# Reshaping a nanobody's grip on an MPN domain protein

The starting design was a nanobody (VHH) modelled against an MPN domain-containing protein from Chloroflexota.

Target sequence: MSFQKTISDQILLPIKIQRRLLAELINHSLEDDPNESCGLLLGTGDDADELHRMSNIADKPISRFTMDSDELLKAQEKVNKTKREFVAIYHSHTFTQGYPSKTDIKNAVAVASIATRHVIVSLVEKTRPVVRAFSINGDSVVTELVIETDGEPYRASD

Starting nanobody: EVQLLESGGGEVQPGGSLRLSCAASGFTFRSSTMSWYRQAPGKQREWVSVILLFGYTDYAESVKGRFTISRDNAKNTLYLQMSSLRAEDTAVYYCAKAKGVYNLFDEEDYDYWGQGTLVTVKP

A model of the two together, with the target as the first chain:
Amino acid sequence: MSFQKTISDQILLPIKIQRRLLAELINHSLEDDPNESCGLLLGTGDDADELHRMSNIADKPISRFTMDSDELLKAQEKVNKTKREFVAIYHSHTFTQGYPSKTDIKNAVAVASIATRHVIVSLVEKTRPVVRAFSINGDSVVTELVIETDGEPYRASD
Amino acid sequence: EVQLLESGGGEVQPGGSLRLSCAASGFTFRSSTMSWYRQAPGKQREWVSVILLFGYTDYAESVKGRFTISRDNAKNTLYLQMSSLRAEDTAVYYCAKAKGVYNLFDEEDYDYWGQGTLVTVKP
Repeated sequence: MSFQKTISDQILLPIKIQRRLLAELINHSLEDDPNESCGLLLGTGDDADELHRMSNIADKPISRFTMDSDELLKAQEKVNKTKREFVAIYHSHTFTQGYPSKTDIKNAVAVASIATRHVIVSLVEKTRPVVRAFSINGDSVVTELVIETDGEPYRASD
Repeated sequence: EVQLLESGGGEVQPGGSLRLSCAASGFTFRSSTMSWYRQAPGKQREWVSVILLFGYTDYAESVKGRFTISRDNAKNTLYLQMSSLRAEDTAVYYCAKAKGVYNLFDEEDYDYWGQGTLVTVKP
């Protein structure tokens, strides 16, 4: 009974990001370093098929990001025309690990209507970028997602 | 030139209602994230409510269920409908335009501010 509940409560939810998109995500983040990168993963459901770079227009882009609203509107028009949606918001942490901060969680709840999934690239070790993905719902509950690449689980390098 | 012009403030009895307006110009209103802030005498300015370009709204706990943010994109006007007003709602209310669509809760995330409109709830 409690064992079955424990197994049931530990369902690992995937986000599907092809290896090519992971490489694009990491490249964007390295290109913008030491500024945080940001953008959108486009696709259907939990399956991302395109990385859409966004400008980080924050005043302090080394430690914060915000996306331009006109760029976001254009991205929304693009997914509407192609019958797609925003699968995730992504950004990088240039000096910290890849778990969302308290500030990240608060802002993720506020923008849940845009996307509930968040992908974070940590560049704290620039030669070993670490990509993690999370679902952050309206109750501020953070659930780490399994990144599935080309049908296999993604494994961050040692 | 970006302009934000608040109106609708005034004196009201406890339990009363007011509707604040913020006329906006000089930017693409329909795609902008907009917030209301307020500042009571002797206190720091605090976030009250936000509305995003897709219609998402959120509220500070102290006003949730009593205040409603809305926008009319045809009139480039932001609204705050306030009801069940209390003495602690007495403040200068500010309309603010966010820089972008993320990081919405700190004053530094907003690049344009109105002059404010005073709301006084009589004791």

Nothing was measured: all structures and effects on binding were computed. Residues are numbered sequentially along each chain, not by an antibody scheme.

The nanobody's CDR3 lay along the target loop from R64 to M67. Binder V101 and Y102 made backbone hydrogen bonds there, while binder N103 linked target R64 and N107. Around them, binder K99 paired with target D59, and acidic CDR3 residues with target K60 and R64. CDR1 met the target near S69 and L73, and CDR2 rested against target Q76 and the helical residues A110, V111 and I114. Each mutant was compared with the parent sequence, meaning the best design up to that point.

## CDR3 and the edges of the interface

The mutant carrying R30K, F54L, Y102G and F105Y was predicted to roughly preserve affinity. Glycine removed the ring that had lain against target F65, T66 and V111, but its backbone bonded to target N107, and binder K30 and L53 settled against target L73. These gains may have offset the loss. The parent sequence was kept.

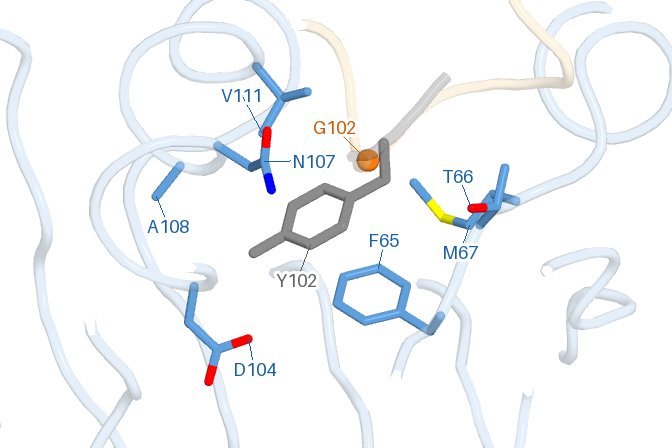
Y102G beside target F65, T66, N107 and V111, with the old side chain in gray, the new one in orange and target residues in blue. Only one of the repeated predictions is pictured each time, with dashes for its possible hydrogen bonds; the text counts only contacts that most of the models share.

With K99P, V101G and Y102G in the sequence, computed affinity was lower. Proline gave up the salt bridge to target D59, the glycines lost the packing and backbone bonds at target T66 and M67, and the nanobody shifted. Stripping neighbouring anchors together probably left CDR3 too little to hold it in place. The mutant was dropped.

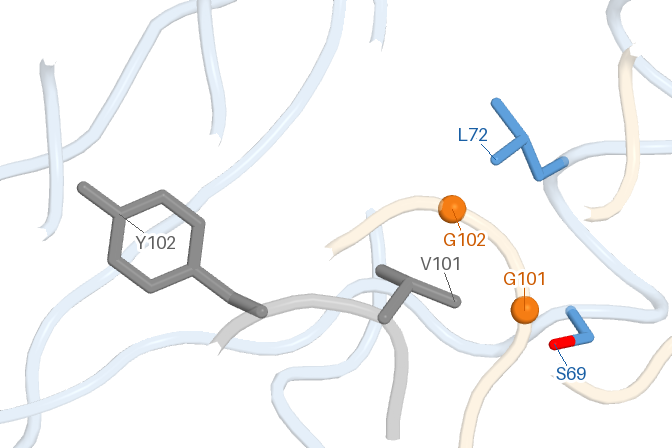
Y102G and V101G near target S69 and L72, with the old binder laid onto the new pose.

After S31R, L52I and D106Y, the binder was expected to bind more loosely. R31 formed a salt bridge with target D70, but I52 lost leucine's contact with target V111, and Y106 exchanged a salt bridge to target R64 for packing. The new charge pair apparently did not repay the losses, and no change was kept.

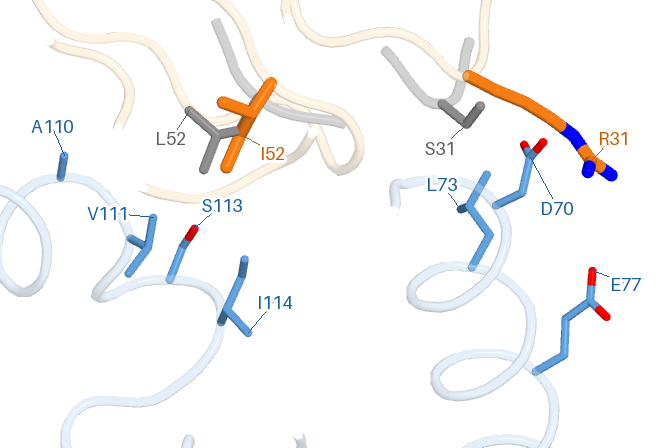
S31R and L52I with target D70, L73, V111 and I114.

On its own, Y102M was modelled as leaving affinity about the same. Methionine lost tyrosine's hydrogen bond to the backbone of target D104, yet still touched target F65, T66, N107 and V111 and also reached I89. This suggested that a flexible hydrophobic chain could stand in for the ring. The parent sequence retained tyrosine.

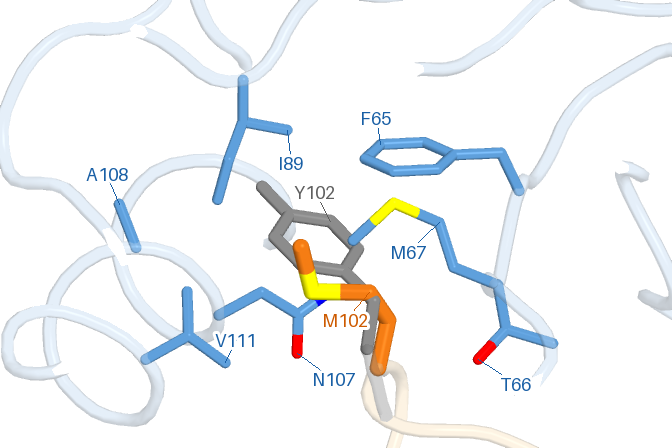
Y102M among target F65, T66, I89, N107 and V111.

Once Y56L, K99R and N103D were introduced, predicted affinity fell. L56 touched target S113 instead of A110, and R99 lay along target I57 to D59 without lysine's salt bridge. D103 paired with target R64 but lost the bond to the backbone of target F65. Any of these trades could have been responsible, and all were discarded.

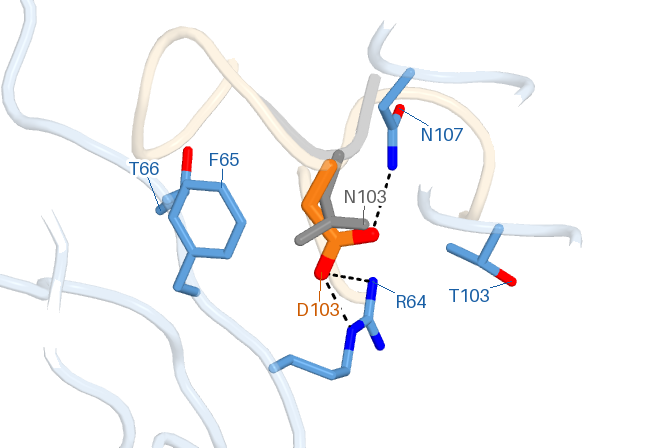
N103D beside target R64, F65 and N107.

Following R30Y, F54Y and Y56K, modelled binding was weaker. Binder position 30 still only grazed target L73, while Y54 gained that leucine and lost target I114. K56 moved from target A110 to S113, perhaps because a charged chain covers a small hydrophobic residue less well than a ring does. The parent sequence stood.

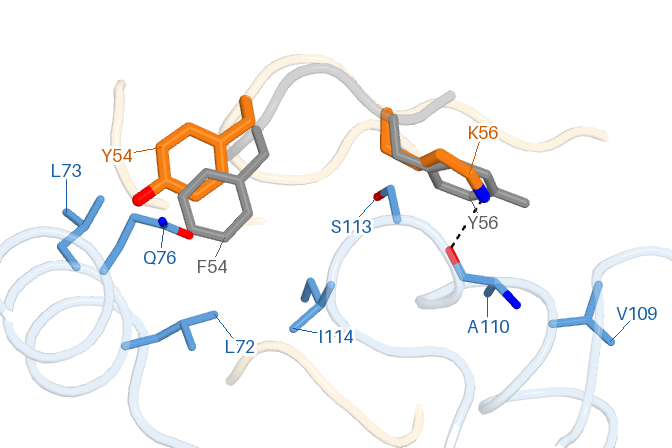
F54Y and Y56K near target L73, Q76, A110, S113 and I114.

## Between the target's R64 loop and N107 helix

The single change N103Y was predicted to enhance affinity. Asparagine had hydrogen-bonded to target R64, F65 and N107, whereas tyrosine merely brushed N107. Elsewhere, binder Y102 gained contact with target M67, binder S31 packed against target S69, and binder L52 moved from target V111 to A110. The tyrosine's own contacts did not explain the gain, which may have come from this resettling. The mutant became the parent sequence.

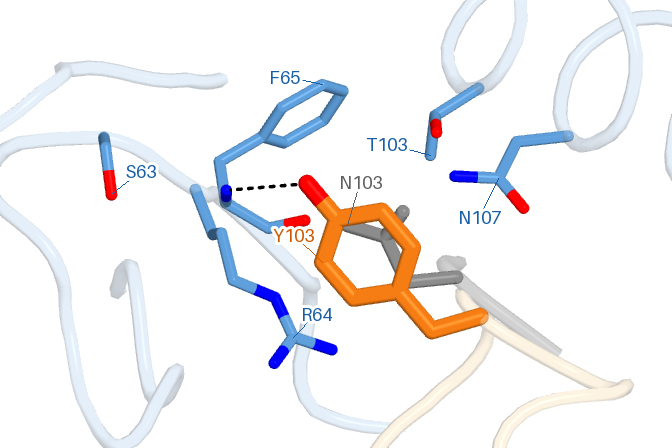
N103Y with target R64, F65, T103 and N107.

With F54L, V101T, Y102F and Y103G in place, computed affinity was far lower. L54 lost target L72. T101 kept its backbone bonds but traded packing against target M67 and S69 for a hydrogen bond to S69, while F102 sat much as tyrosine had. These modest differences hardly accounted for so large a drop, though glycine may have made CDR3 too flexible. The mutant was set aside.

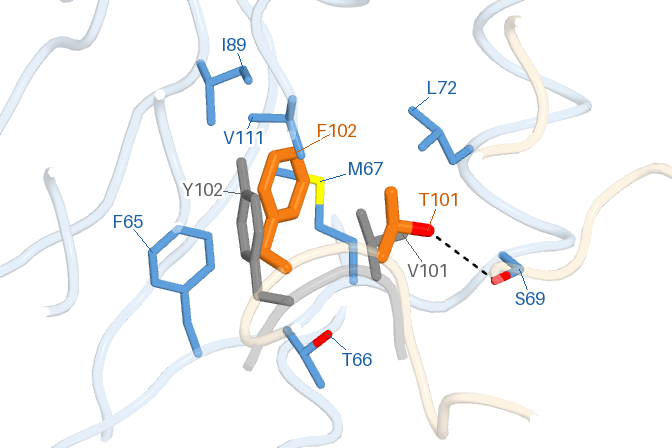
Y102F and V101T beside target F65, T66, M67, S69 and L72.

After T33L, Y56K and Y103L, the nanobody was predicted to hold less tightly. L33 found no lasting partner, and K56 again left target A110 for S113. L103 lay against target R64, F65 and T66, but binder Y102 lost target M67. Closer contact at position 103 was evidently not enough to carry this combination, and the parent sequence remained.

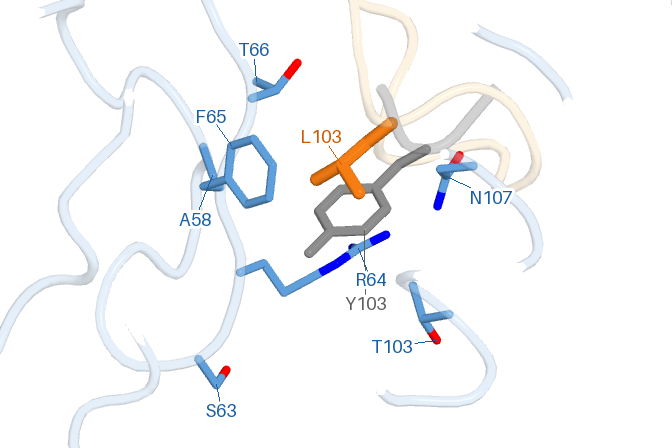
Y103L alongside target R64, F65 and T66.

The combination of T28D, S31N, Y102F and L104P was modelled as affinity-enhancing. F102 preserved tyrosine's contacts, D28 and P104 had little or no contact with the target, and N31 lost serine's hydrogen bonds. Gains appeared at unchanged residues, including a salt bridge from binder D58 to target K106 and packing of binder Y103 against target A110. Proline may have stiffened CDR3 in a useful shape, although its effect was not isolated. All four changes were carried forward.

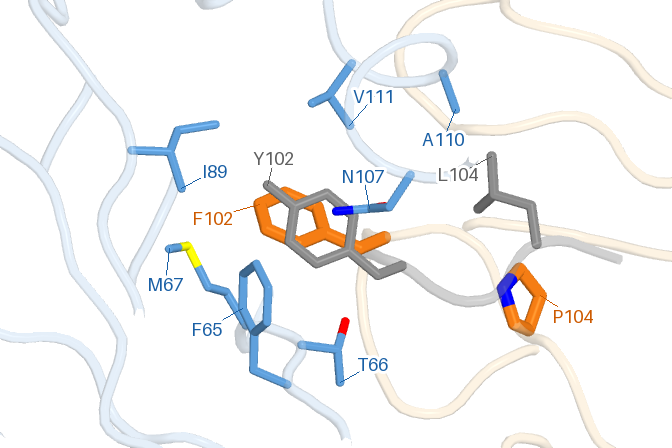
Y102F and L104P near target F65, M67, N107, A110 and V111.

## The CDR2 face and the flanking charge pairs

Once N31I, L52V and K99R were added, expected affinity rose. I31 touched target S69 as well as L73, and V52 stayed on target A110. R99 reached target I57 and, unlike in its earlier appearance, kept the salt bridge to target D59. Binder L53 took over target V111 and I114 from binder F54, possibly because the smaller valine let CDR2 settle differently. All three changes entered the parent sequence.

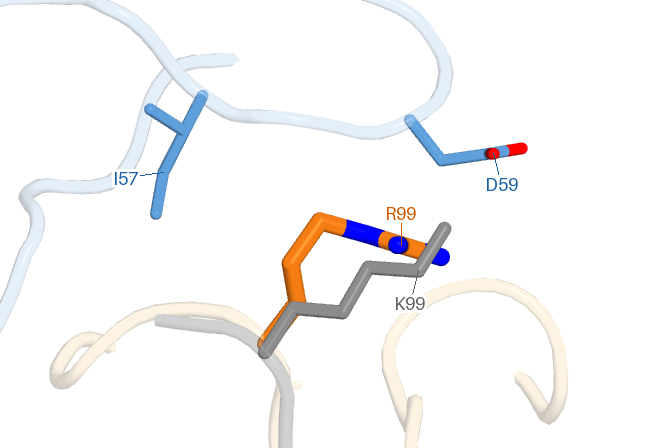
K99R beside target I57 and D59.

After D28N, L53V and D58L, binding was predicted to be much looser. N28 gained a hydrogen bond to target D70, but the shorter V53 lost target V111, and L58 touched target A110 in place of the salt bridge to target K106. The nanobody shifted, suggesting that these CDR2 contacts had helped to position it. None of the changes was retained.

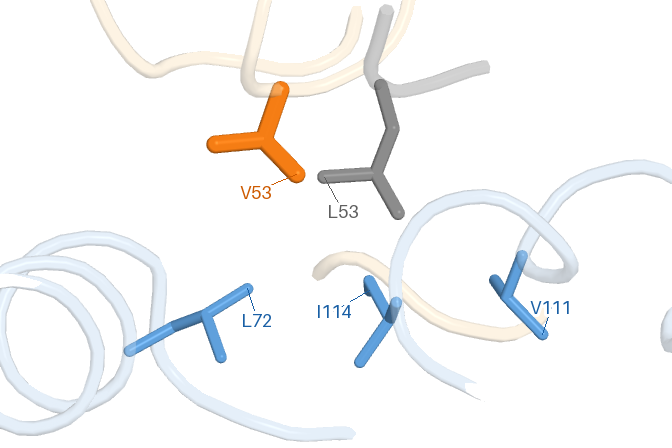
L53V with target L72, V111 and I114.

## The pocket at target F65 and the adjoining helix

The F102R mutant was computed to lower affinity sharply. Phenylalanine had nestled among target F65, M67, I89 and V111. Arginine lost that packing and brought its positive charge close to target R64, while binder R99 lost its salt bridge. Because the change came alone, it gave good reason to infer that this hydrophobic pocket disfavors a positive side chain. F102 stayed.

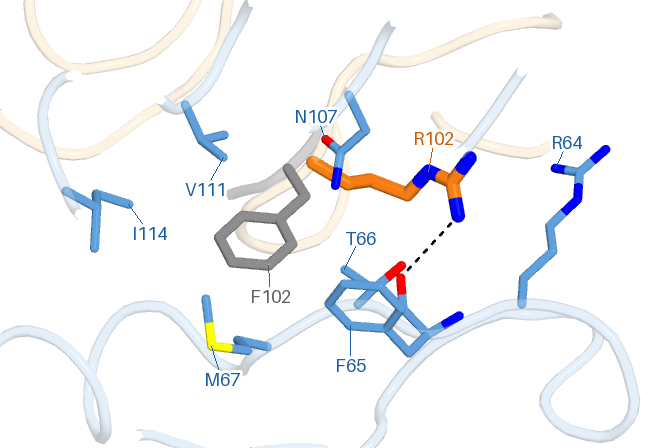
F102R near target R64, F65, T66, M67 and V111.

With V52N, G100E, F102G and F105Y in the sequence, predicted affinity was much lower. The mutant could not be placed reliably on the target, so its contacts were unknown. In the parent sequence, V52 had touched target A110, G100 had skirted target I57, T66 and M67, and F105 had rested on target R64, T103 and K106. Losing the F102 ring may have contributed, but glycine there had been tolerated in an earlier combination, so context probably mattered. The mutant was dropped.

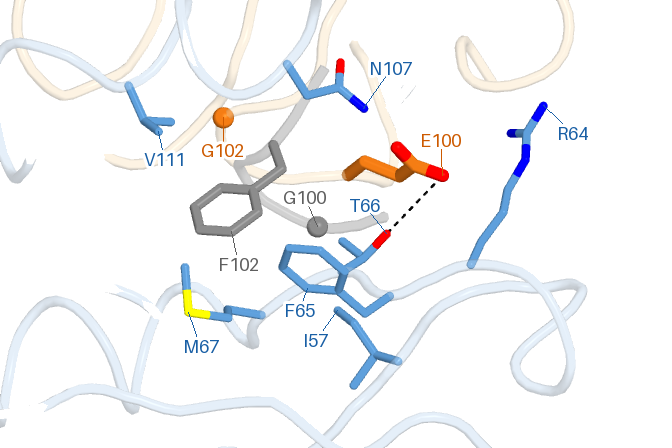
F102G and G100E with target I57, F65, T66, M67 and V111.

Following L53F, Y56W, D58Q and D109Y, the binder was expected to bind far more weakly. Again, no dependable arrangement emerged. L53 and Y56 had fitted against the target helix from V109 to I114, where larger rings may have crowded, and glutamine lacked the charge that had paired with target K106. Binder D109 had made only slight contact. The parent sequence was unchanged.

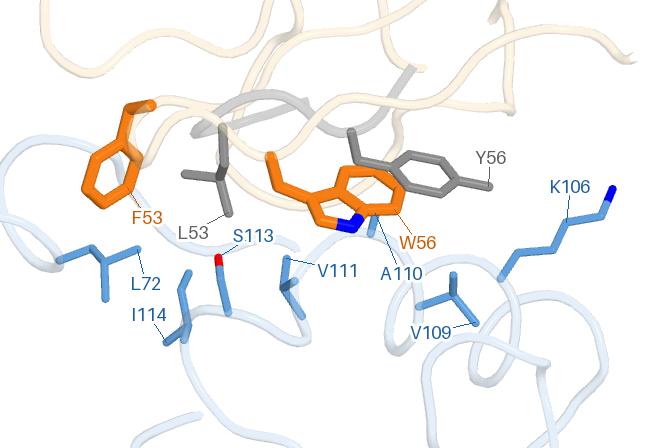
Y56W and L53F with target V109, A110, V111 and I114.

The mutant with D28T, D58F and Y103G was modelled as strongly affinity-lowering. T28 remained peripheral, and F58 swapped the salt bridge to target K106 for contact with target A110. G103 kept its backbone bond to target N107 but lost the packing that tyrosine by now made against target K106, N107 and A110. Binder Y56 also left target V109 and A110, so the hold on this helix seemed to have loosened broadly. These changes were not kept.

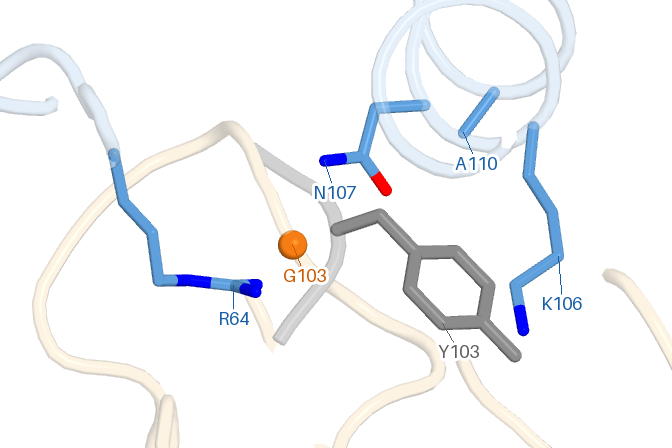
Y103G beside target K106, N107 and A110.

## The interface as a whole

The best design came from the N31I, L52V and K99R mutant and was predicted to bind far better than the start. Relative to the starting nanobody, it carried T28D, S31I, L52V, K99R, Y102F, N103Y and L104P.

Final nanobody: EVQLLESGGGEVQPGGSLRLSCAASGFDFRISTMSWYRQAPGKQREWVSVIVLFGYTDYAESVKGRFTISRDNAKNTLYLQMSSLRAEDTAVYYCAKARGVFYPFDEEDYDYWGQGTLVTVKP

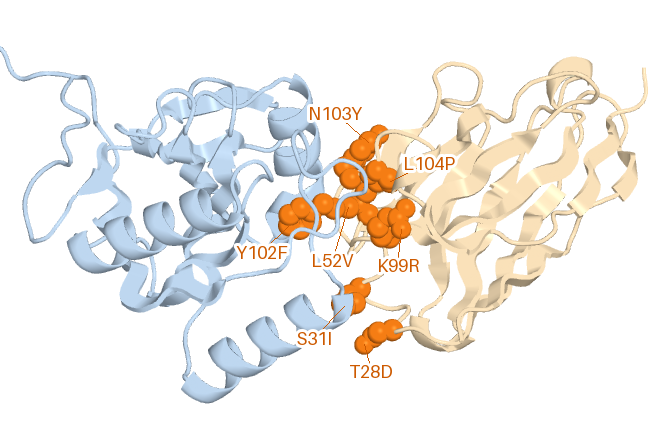
The final complex, with the target in pale blue, the binder in pale orange and side chains that differ from the start as orange spheres.

The predictions favored a CDR3 that bonded to target T66 and M67 through the backbone of binder positions 101 and 102, with valine at 101 and a large, mostly hydrophobic side chain at 102. Phenylalanine, tyrosine and methionine all fitted that pocket. At binder position 103, tyrosine was preferred over asparagine, the only gain traced to a single change, and it eventually lay against the target helix at N107.

Along that helix, the favored design placed binder V52, L53 and Y56 over the hydrophobic target residues from V109 to I114, while binder I31 covered target S69 and L73 nearby. Charge pairs flanked this core: an acid at binder position 58 for target K106, and a base at binder position 99 for target D59.

The predictions argued most directly against arginine at binder position 102. Every mutant that replaced binder Y56, D58 or V101, resized L53, or put glycine at 103 also fared worse, although always alongside other changes. Overall, they favored well-fitted hydrophobic side chains at the centre and complementary charges at the rim over simply adding hydrogen bonds.